# Antibody substitutions against a thioredoxin family protein from Thiotrichaceae

Target: MTQVTFVKKKLENGDWCAKCNDVSARLEKDGTAGFIDRTVVADLADPKSEGIQLAEQYSMDRAPFFVVKDSETNSVEVFDVYFKFKRHMERFAKTA

Starting antibody Fv, numbered sequentially along each chain: VH: QVQLVQSGAEVKKPGSSVKVSCKASGGEFDGGRRSWVRQAPGQGLEWMGGILSNWKVTNYAQKFQGRVTITADESSAYMELSSLRSEDTAVYYCATKGIPADQPADGYWGQGTLVTVSS VL: DIQMTQSPSTLSASVGDRVTITCRASQNVAGRLAWYQQKPGKAPNLLIYKTSNIQTGVPSRFSGSGSGTEFTLTISSLQPDDLATYYCQQDLMPRTFGQGTKVEVK

Predicted structure:
């Protein structure tokens, strides 16, 4: 079973980061938004926000990023480049 | 290639503090993360903590909670260790990963800084 | 914190031997396991990341394997240049190293 978490950065002024908006638009345009099981916030005003905790856990320096957990193989893949996420999910869906 | 250059060796008395710097340069460094690892003479590697400066987040090994402070600016990271004891005598390394998210390990290391704590 | 236990603590082998070092984690590390080589007087050098991915520039005689809590670094044909201490590290947060394995070349 695969769980996909999409992490978006919220700036201190309350706006999403520009790349976060671009990737969100690409997810809708490419029809890949359906792969996302949950969307979480890395809120720069809240160091304890779930998105920042995930960034710390996986040493992710930038947003947005994707965390792909596979409970059958106990593996975690992390992507901060949309194209790499898309290719990964398309390969995985073919084998699933 | 990223290069990490650390400050020079230091001799300190018990009870004092030390601050080691780590300057990054090179084309692939994004400024986002630095780890600190130490090695006492004849001993293994010990992860002390790290900083994700793009997120303003630090994480410390439990052993060092309360004694270590890691900070960073655009090109440099700093590790300060307080209440020094003789067992803190070690070589202190800074390290960082590369840019790709799918390579999470520390691929670039500084030259090390010897800190000697003696009475 | 996740404890990492390496075995053996030291080993001595001849040039050309197959060498295996094991690393056990106290809990599942989601495949986030790295191997480092440290030669005397030098900073550590990354060999393997995410269990089995060989870092650029590392000789192909090095390989990594494992899953769950058990991991292995293999040197298929030991060379004199492989005299070093080897460390595993899980790179979840907080990160932890194994205690190291010193490899001596006869």
């Amino acid at each position: 079973m695969t769980q996909v978490t999409f992490v978006k950065k919220k700036l201190e002024n309350g706006d999403w980061c520009a790349k976060c908006n671009d990737v969100s638009a690409r997810l809708e345009k490419d029809g890949t938004a359906g792969f996302i099981d949950r969307t979480v916030v890395a809120d720069l005003a809240d160091p304890k926000s779930e998105g920042i905790q995930l960034a710390e856990q996986y040493s992710m320096d930038r947003a947005p990023f994707f965390v792909v957990k596979d409970s059958e193989t106990n593996s975690v893949e992390v992507f901060d480049v949309y194209f790499k996420f898309k290719r990964h999910m398309e390969r995985f869906a073919k084998t699933a | 290639q990223v290069q990490l250059v650390q400050s020079g060796a230091e001799v300190k008395k018990p009870g004092s503090s030390v601050k080691v710097s780590c300057k990054a340069s090179g084309g692939e460094f994004d400024g986002g993360r630095r780890s600190w690892v130490r090695q006492a003479p004849g001993q293994g590697l010990e992860w002390m903590g790290g900083i994700l400066s793009n997120w303003k987040v630090t994480n410390y090994a439990q052993k060092f909670q309360g004694r270590v402070t890691i900070t960073a600016d655009e090109s440099s990271a700093y590790m300060e260790l307080s209440s020094l004891r003789s067992e803190d005598t070690a070589v202190y390394y800074c390290a960082t990963k590369g840019i790709p998210a799918d390579q999470p390990a520390d691929g670039y290391w500084g030259q090390g800084t010897l800190v000697t704590v003696s009475s | 914190d996740i404890q990492m236990t390496q075995s053996p603590s030291t080993l001595s082998a001849s040039v050309g031997d197959r060498v295996t070092i094991t690393c056990r984690a106290s809990q599942n590390v989601a495949g986030r396991l790295a191997w480092y080589q440290q030669k005397p007087g030098k900073a550590p050098n990354l060999l393997i990341y995410k269990t089995s991915n060989i870092q650029t520039g590392v000789p192909s005689r090095f390989s990594g394997s494992g899953s769950g809590t058990e991991f292995t670094l293999t040197i298929s044909s030991l060379q004199p240049d492989d005299l070093a201490t080897y460390y595993c590290q899980q790179d979840l947060m907080p990160r932890t190293f194994g205690q190291g394995t010193k490899v001596e070349v006869k």

All structures and binding outcomes here are computational predictions, and none has been measured.

## 1. Light-chain M93F

The light-chain M93F variant is predicted to bind about as well as the starting design. In CDR-L3, methionine rests against target E56. Phenylalanine also touches target Q57 and forms a backbone-to-backbone hydrogen bond with it, to no evident benefit. The starting design remains the running best.

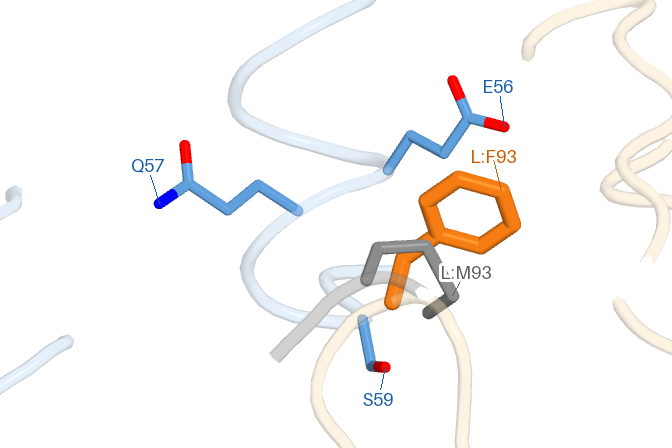
Light-chain M93F beside target E56, Q57 and S59, with the old side chain gray, the new one orange and target residues blue. The close-ups each come from a single predicted structure, whose polar contacts are dashed; the text counts only contacts that most of the models share.

## 2. Heavy-chain I99E

For heavy-chain I99E, predicted binding is stronger than that of the running best. This CDR-H3 isoleucine only grazes target R62 and D80, and glutamate makes no lasting contact, so the contacts do not explain the gain. I99E is carried forward.

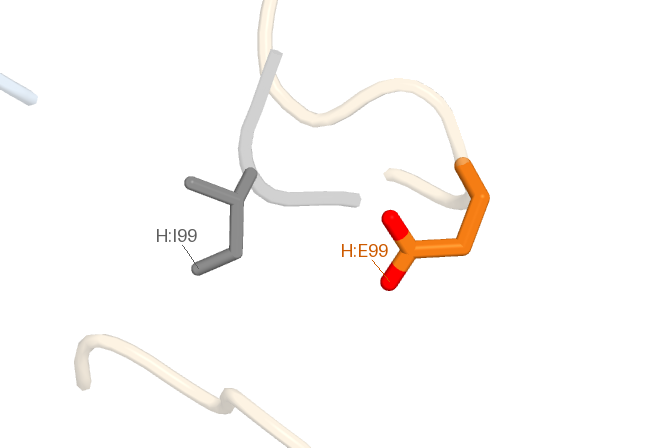
Heavy-chain I99E, with the old binder overlaid on the new pose and no target residue near enough to draw.

## 3. Heavy-chain N59K

The binder with heavy-chain N59K is expected to underperform the running best. The CDR-H2 asparagine hydrogen-bonds to target E56, whereas lysine hardly contacts it. Despite the complementary charge, no salt bridge forms, suggesting that the shorter amide has the better geometry. N59 stays.

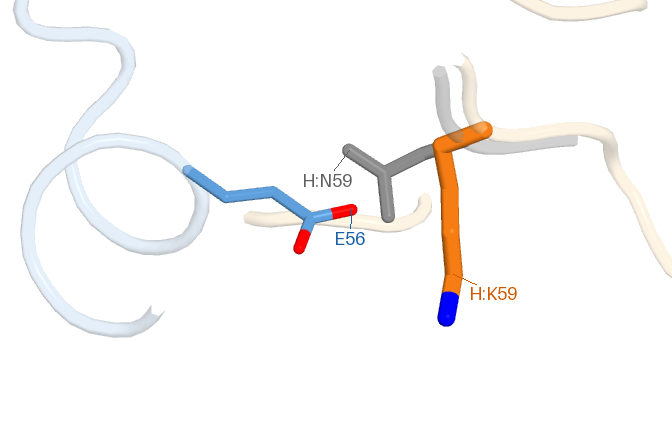
Heavy-chain N59K beside target E56.

## 4. Heavy-chain G32N

Heavy-chain G32N probably makes no difference to predicted binding. In CDR-H1, asparagine lies against target D61, which glycine only brushes. The added contact apparently contributes little, and G32 stays.

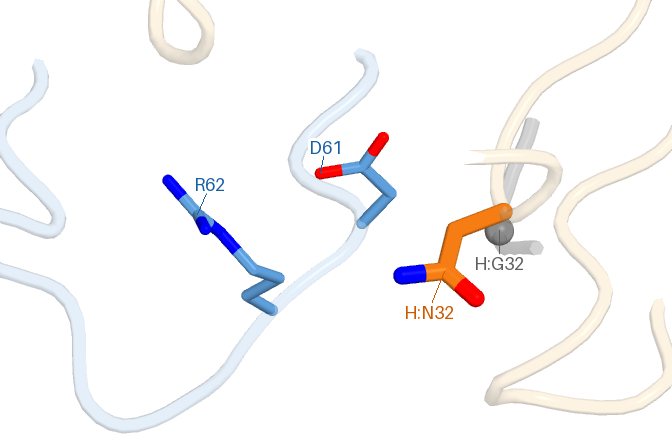
Heavy-chain G32N beside target D61 and R62.

## 5. Heavy-chain D30S

The heavy-chain D30S variant is predicted to bind far less avidly than the running best. The CDR-H1 aspartate sits near the like charge of target D61, while serine just grazes target R62. Relieving repulsion ought to help, so these contacts leave the loss unexplained, although an acid may be useful near R62. D30 is retained.

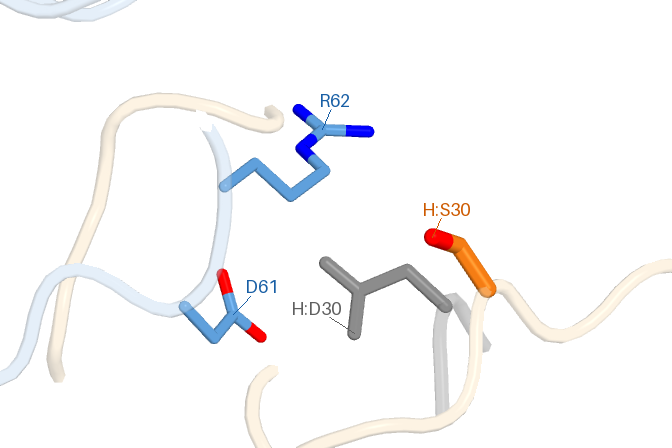
Heavy-chain D30S beside target D61 and R62.

## 6. Heavy-chain W55F

The heavy-chain W55F variant binds the target better in the predictions. This CDR-H2 tryptophan occupies a pocket lined by target K9, A42, I52, A55, D61, R62, A63 and F65, and hydrogen-bonds to the backbone of target M60. Phenylalanine trades that bond for packing against M60 and keeps the other contacts.

Nearby, the backbones of heavy-chain S53 and N54 gain hydrogen bonds to target D61, and that of N54 also bonds to target K9. Target D61 loses both its unfavorable approach to heavy-chain D30 and its salt bridge with heavy-chain K97. The smaller ring may let the loop settle more snugly. W55F is carried forward.

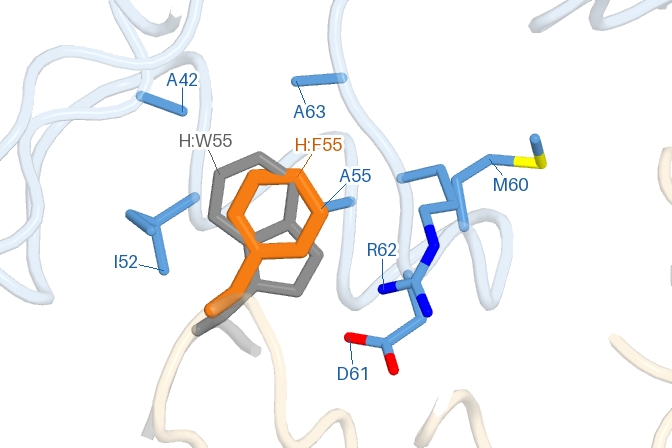
Heavy-chain W55F among target A42, I52, A55, M60, D61, R62 and A63.

## 7. Light-chain R32S + M93S

With light-chain R32S + M93S, predicted binding is on par with that of the running best. In CDR-L1, arginine lies against target Y58 and hydrogen-bonds to its backbone, and serine loses both interactions. Serine at light-chain 93 keeps the contact with target Q57, adds a backbone bond to it and touches target E56. Gains may offset losses, or neither may matter much. Neither substitution is kept.

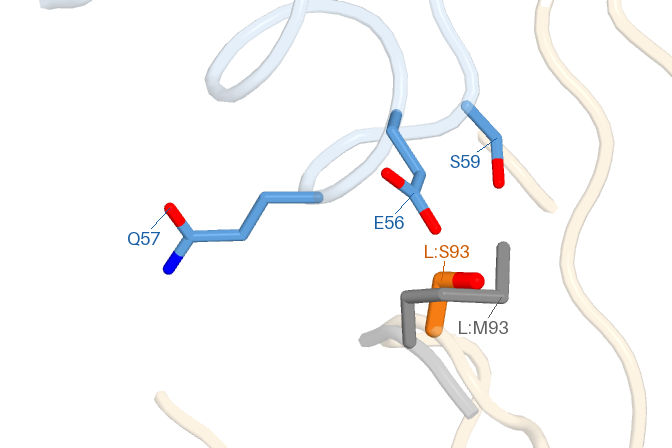
Light-chain M93S beside target E56, Q57 and S59.

## 8. Light-chain N28D

The binder with light-chain N28D is expected to match the running best. Both side chains at this CDR-L1 position only skim target N74, so the new charge seems to have no partner. N28 stays.

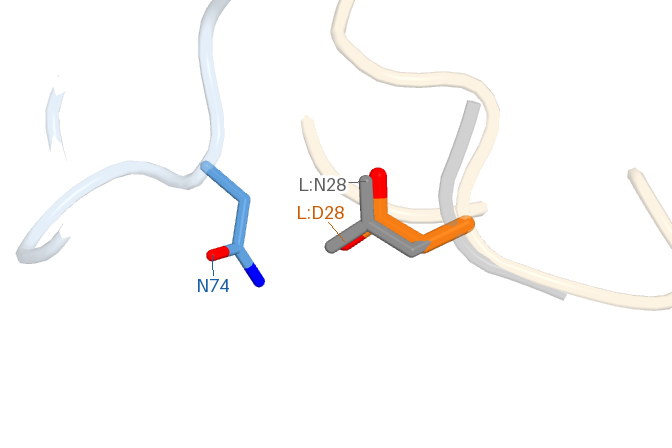
Light-chain N28D beside target N74.

## 9. Heavy-chain D30E

Heavy-chain D30E probably leaves predicted binding unchanged. In the current model, aspartate forms a salt bridge with target R62, and glutamate preserves it. Given the large loss with serine, charge seems to matter more here than length. D30 stays.

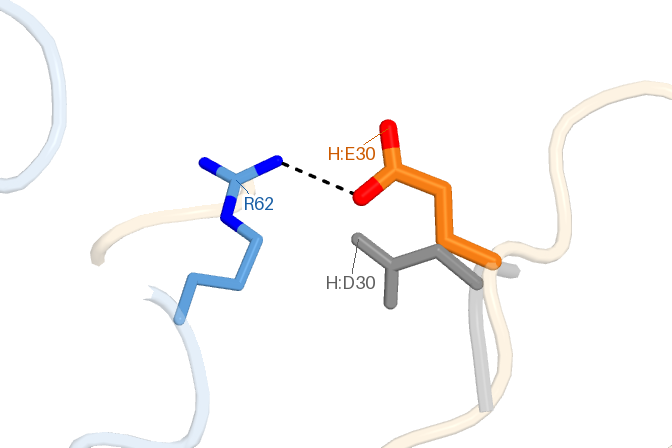
Heavy-chain D30E beside target R62.

## 10. Light-chain M93S

The light-chain M93S variant is predicted to bind about as well as the running best. Methionine rests on target Q57, while serine touches target E56 and forms a backbone bond with Q57. Such a bond needs no particular side chain, which may explain why methionine, phenylalanine and serine fare alike. This result also suggests that light-chain R32S costs little in candidate 7. M93 stays.

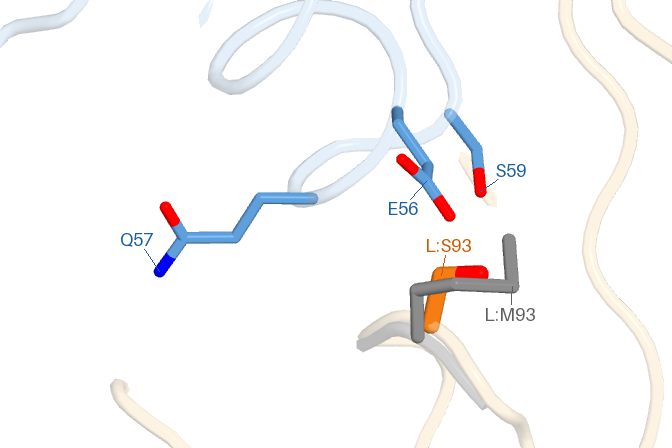
Light-chain M93S beside target E56, Q57 and S59.

## 11. Heavy-chain N54L

The heavy-chain N54L variant binds the target worse in the predictions. The CDR-H2 asparagine hydrogen-bonds to both the backbone and side chain of target D61. Leucine keeps the packing and its own backbone bond to D61 but cannot replace the amide's bonds, and the backbone bond to target K9 also disappears. This polar site appears to need a hydrogen-bonding side chain, and N54 is retained.

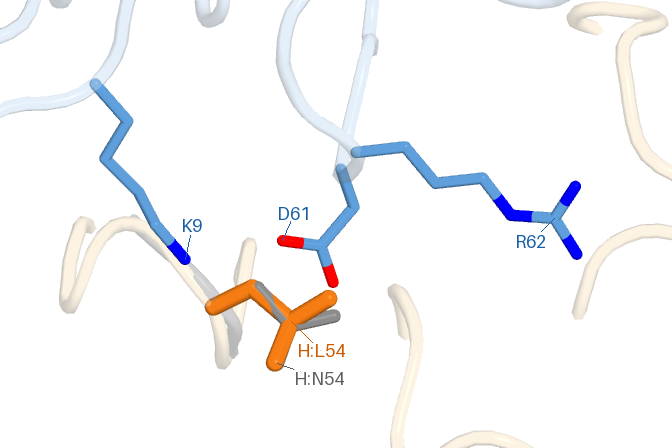
Heavy-chain N54L beside target K9, D61 and R62.

## 12. Heavy-chain L52I + light-chain R32I

For heavy-chain L52I + light-chain R32I, predicted binding is stronger than that of the running best. The CDR-H2 isoleucine contacts target S59 and D61, as leucine does. The light-chain isoleucine gives up arginine's hydrogen bond but still lies against target Y58, whose ring suits a nonpolar neighbor.

Heavy-chain K97 regains its salt bridge with target D61, and heavy-chain N59 gains packing against target E56, while the backbone bonds gained in candidate 6 are lost. Neither substitution is tested alone, so the credit belongs to the pair. Both are carried forward.

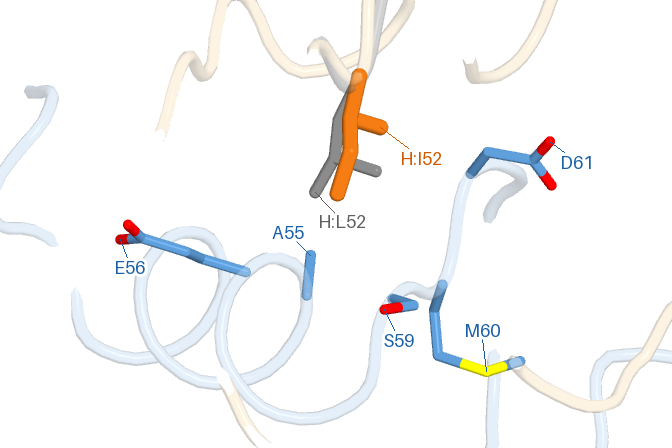
Heavy-chain L52I near target A55, E56, S59, M60 and D61.

## 13. Heavy-chain R33S + K56R

The binder with heavy-chain R33S + K56R is expected to underperform the running best. In CDR-H1, R33 grazes target S59 and D61, and serine only D61. In CDR-H2, the new arginine keeps lysine's salt bridge with target E12 and adds contact with target L44. Light-chain A30, however, loses contact with target S75 and its backbone bond with target V76, perhaps reflecting a shifted pose. Neither substitution can be singled out, and neither is kept.

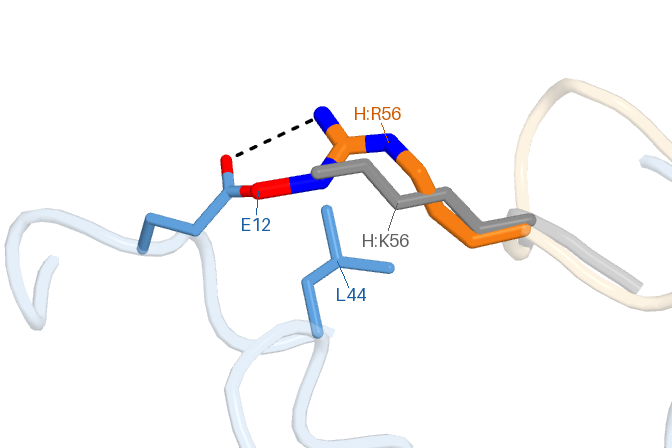
Heavy-chain K56R beside target E12 and L44.

## 14. Heavy-chain F55Y

Heavy-chain F55Y probably makes no difference to predicted binding. Tyrosine adds a hydrogen bond to the backbone of target R62 but loses contact with target I52, A63 and F65. The polar gain may balance the lost packing. F55 stays.

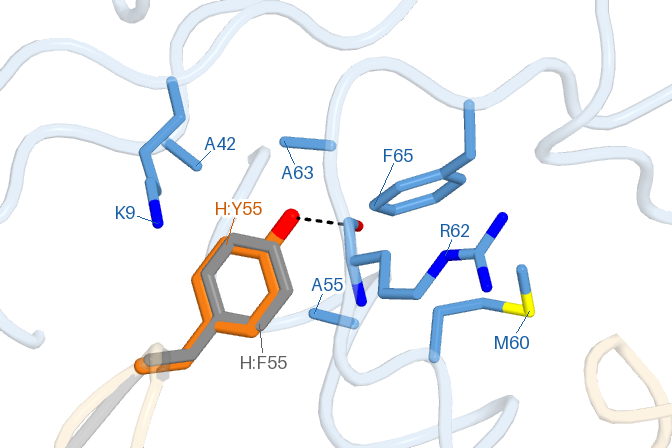
Heavy-chain F55Y among target K9, A42, A55, M60, R62, A63 and F65.

## 15. Heavy-chain R33S + V57S

The heavy-chain R33S + V57S variant is predicted to bind less avidly than the running best. S33 again only brushes target D61. In CDR-H2, S57 keeps valine's contact with target E56 and adds a hydrogen bond, but heavy-chain N59 loses its own bond and packing there, so the serine may merely displace a useful partner. R33S, shared with candidate 13, is also suspect, though never isolated. Neither substitution is kept.

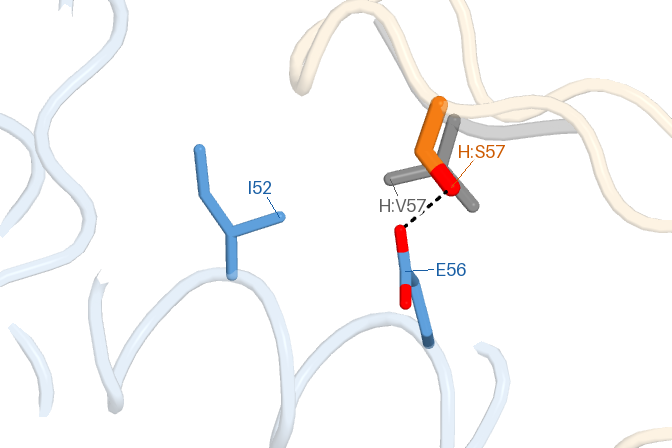
Heavy-chain V57S beside target I52 and E56.

## 16. Light-chain A30Y

The light-chain A30Y variant binds about as well as the running best in the predictions. Like the CDR-L1 alanine, tyrosine rests on target strand residues S75 and V76, but it loses the backbone bond with V76. The extra bulk brings no evident advantage, and A30 stays.

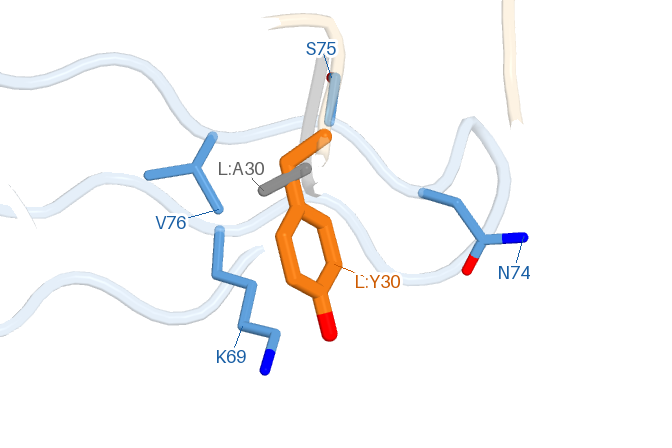
Light-chain A30Y near target K69, N74, S75 and V76.

## What this target wants from a binder

The overall best is candidate 12, which carries heavy-chain L52I + W55F + I99E and light-chain R32I and is predicted to bind far better than the starting design.

Final sequence: VH: QVQLVQSGAEVKKPGSSVKVSCKASGGEFDGGRRSWVRQAPGQGLEWMGGIISNFKVTNYAQKFQGRVTITADESSAYMELSSLRSEDTAVYYCATKGEPADQPADGYWGQGTLVTVSS VL: DIQMTQSPSTLSASVGDRVTITCRASQNVAGILAWYQQKPGKAPNLLIYKTSNIQTGVPSRFSGSGSGTEFTLTISSLQPDDLATYYCQQDLMPRTFGQGTKVEVK

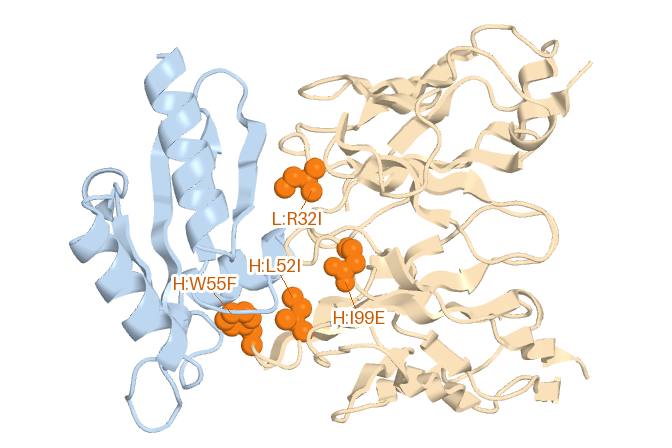
The final complex, with the target pale blue, the binder pale orange and side chains that differ from the start as orange spheres.

The predictions favor an interface centered on CDR-H2. Heavy-chain 55 suits phenylalanine or tyrosine in the pocket beside target M60–A63, with tryptophan ranking below phenylalanine. Around it, they favor asparagine at heavy-chain 54 and 59 for hydrogen bonds to target D61 and E56, and an acid at heavy-chain 30, near target D61 and R62. Glutamate at heavy-chain 99 helps for reasons the contacts do not reveal. Isoleucines at heavy-chain 52 and light-chain 32 are favored as a pair.

The final model also has salt bridges from heavy-chain K56, K97 and D102 to target E12, D61 and K84, respectively, and from light-chain K50 to target E77, though no candidate tests their removal. Light-chain 28, 30 and 93 and heavy-chain 32 tolerate the substitutions tried.

The predictions argue most strongly against serine at heavy-chain 30. They also disfavor leucine at heavy-chain 54, lysine at heavy-chain 59, and heavy-chain R33S combined with either K56R or V57S.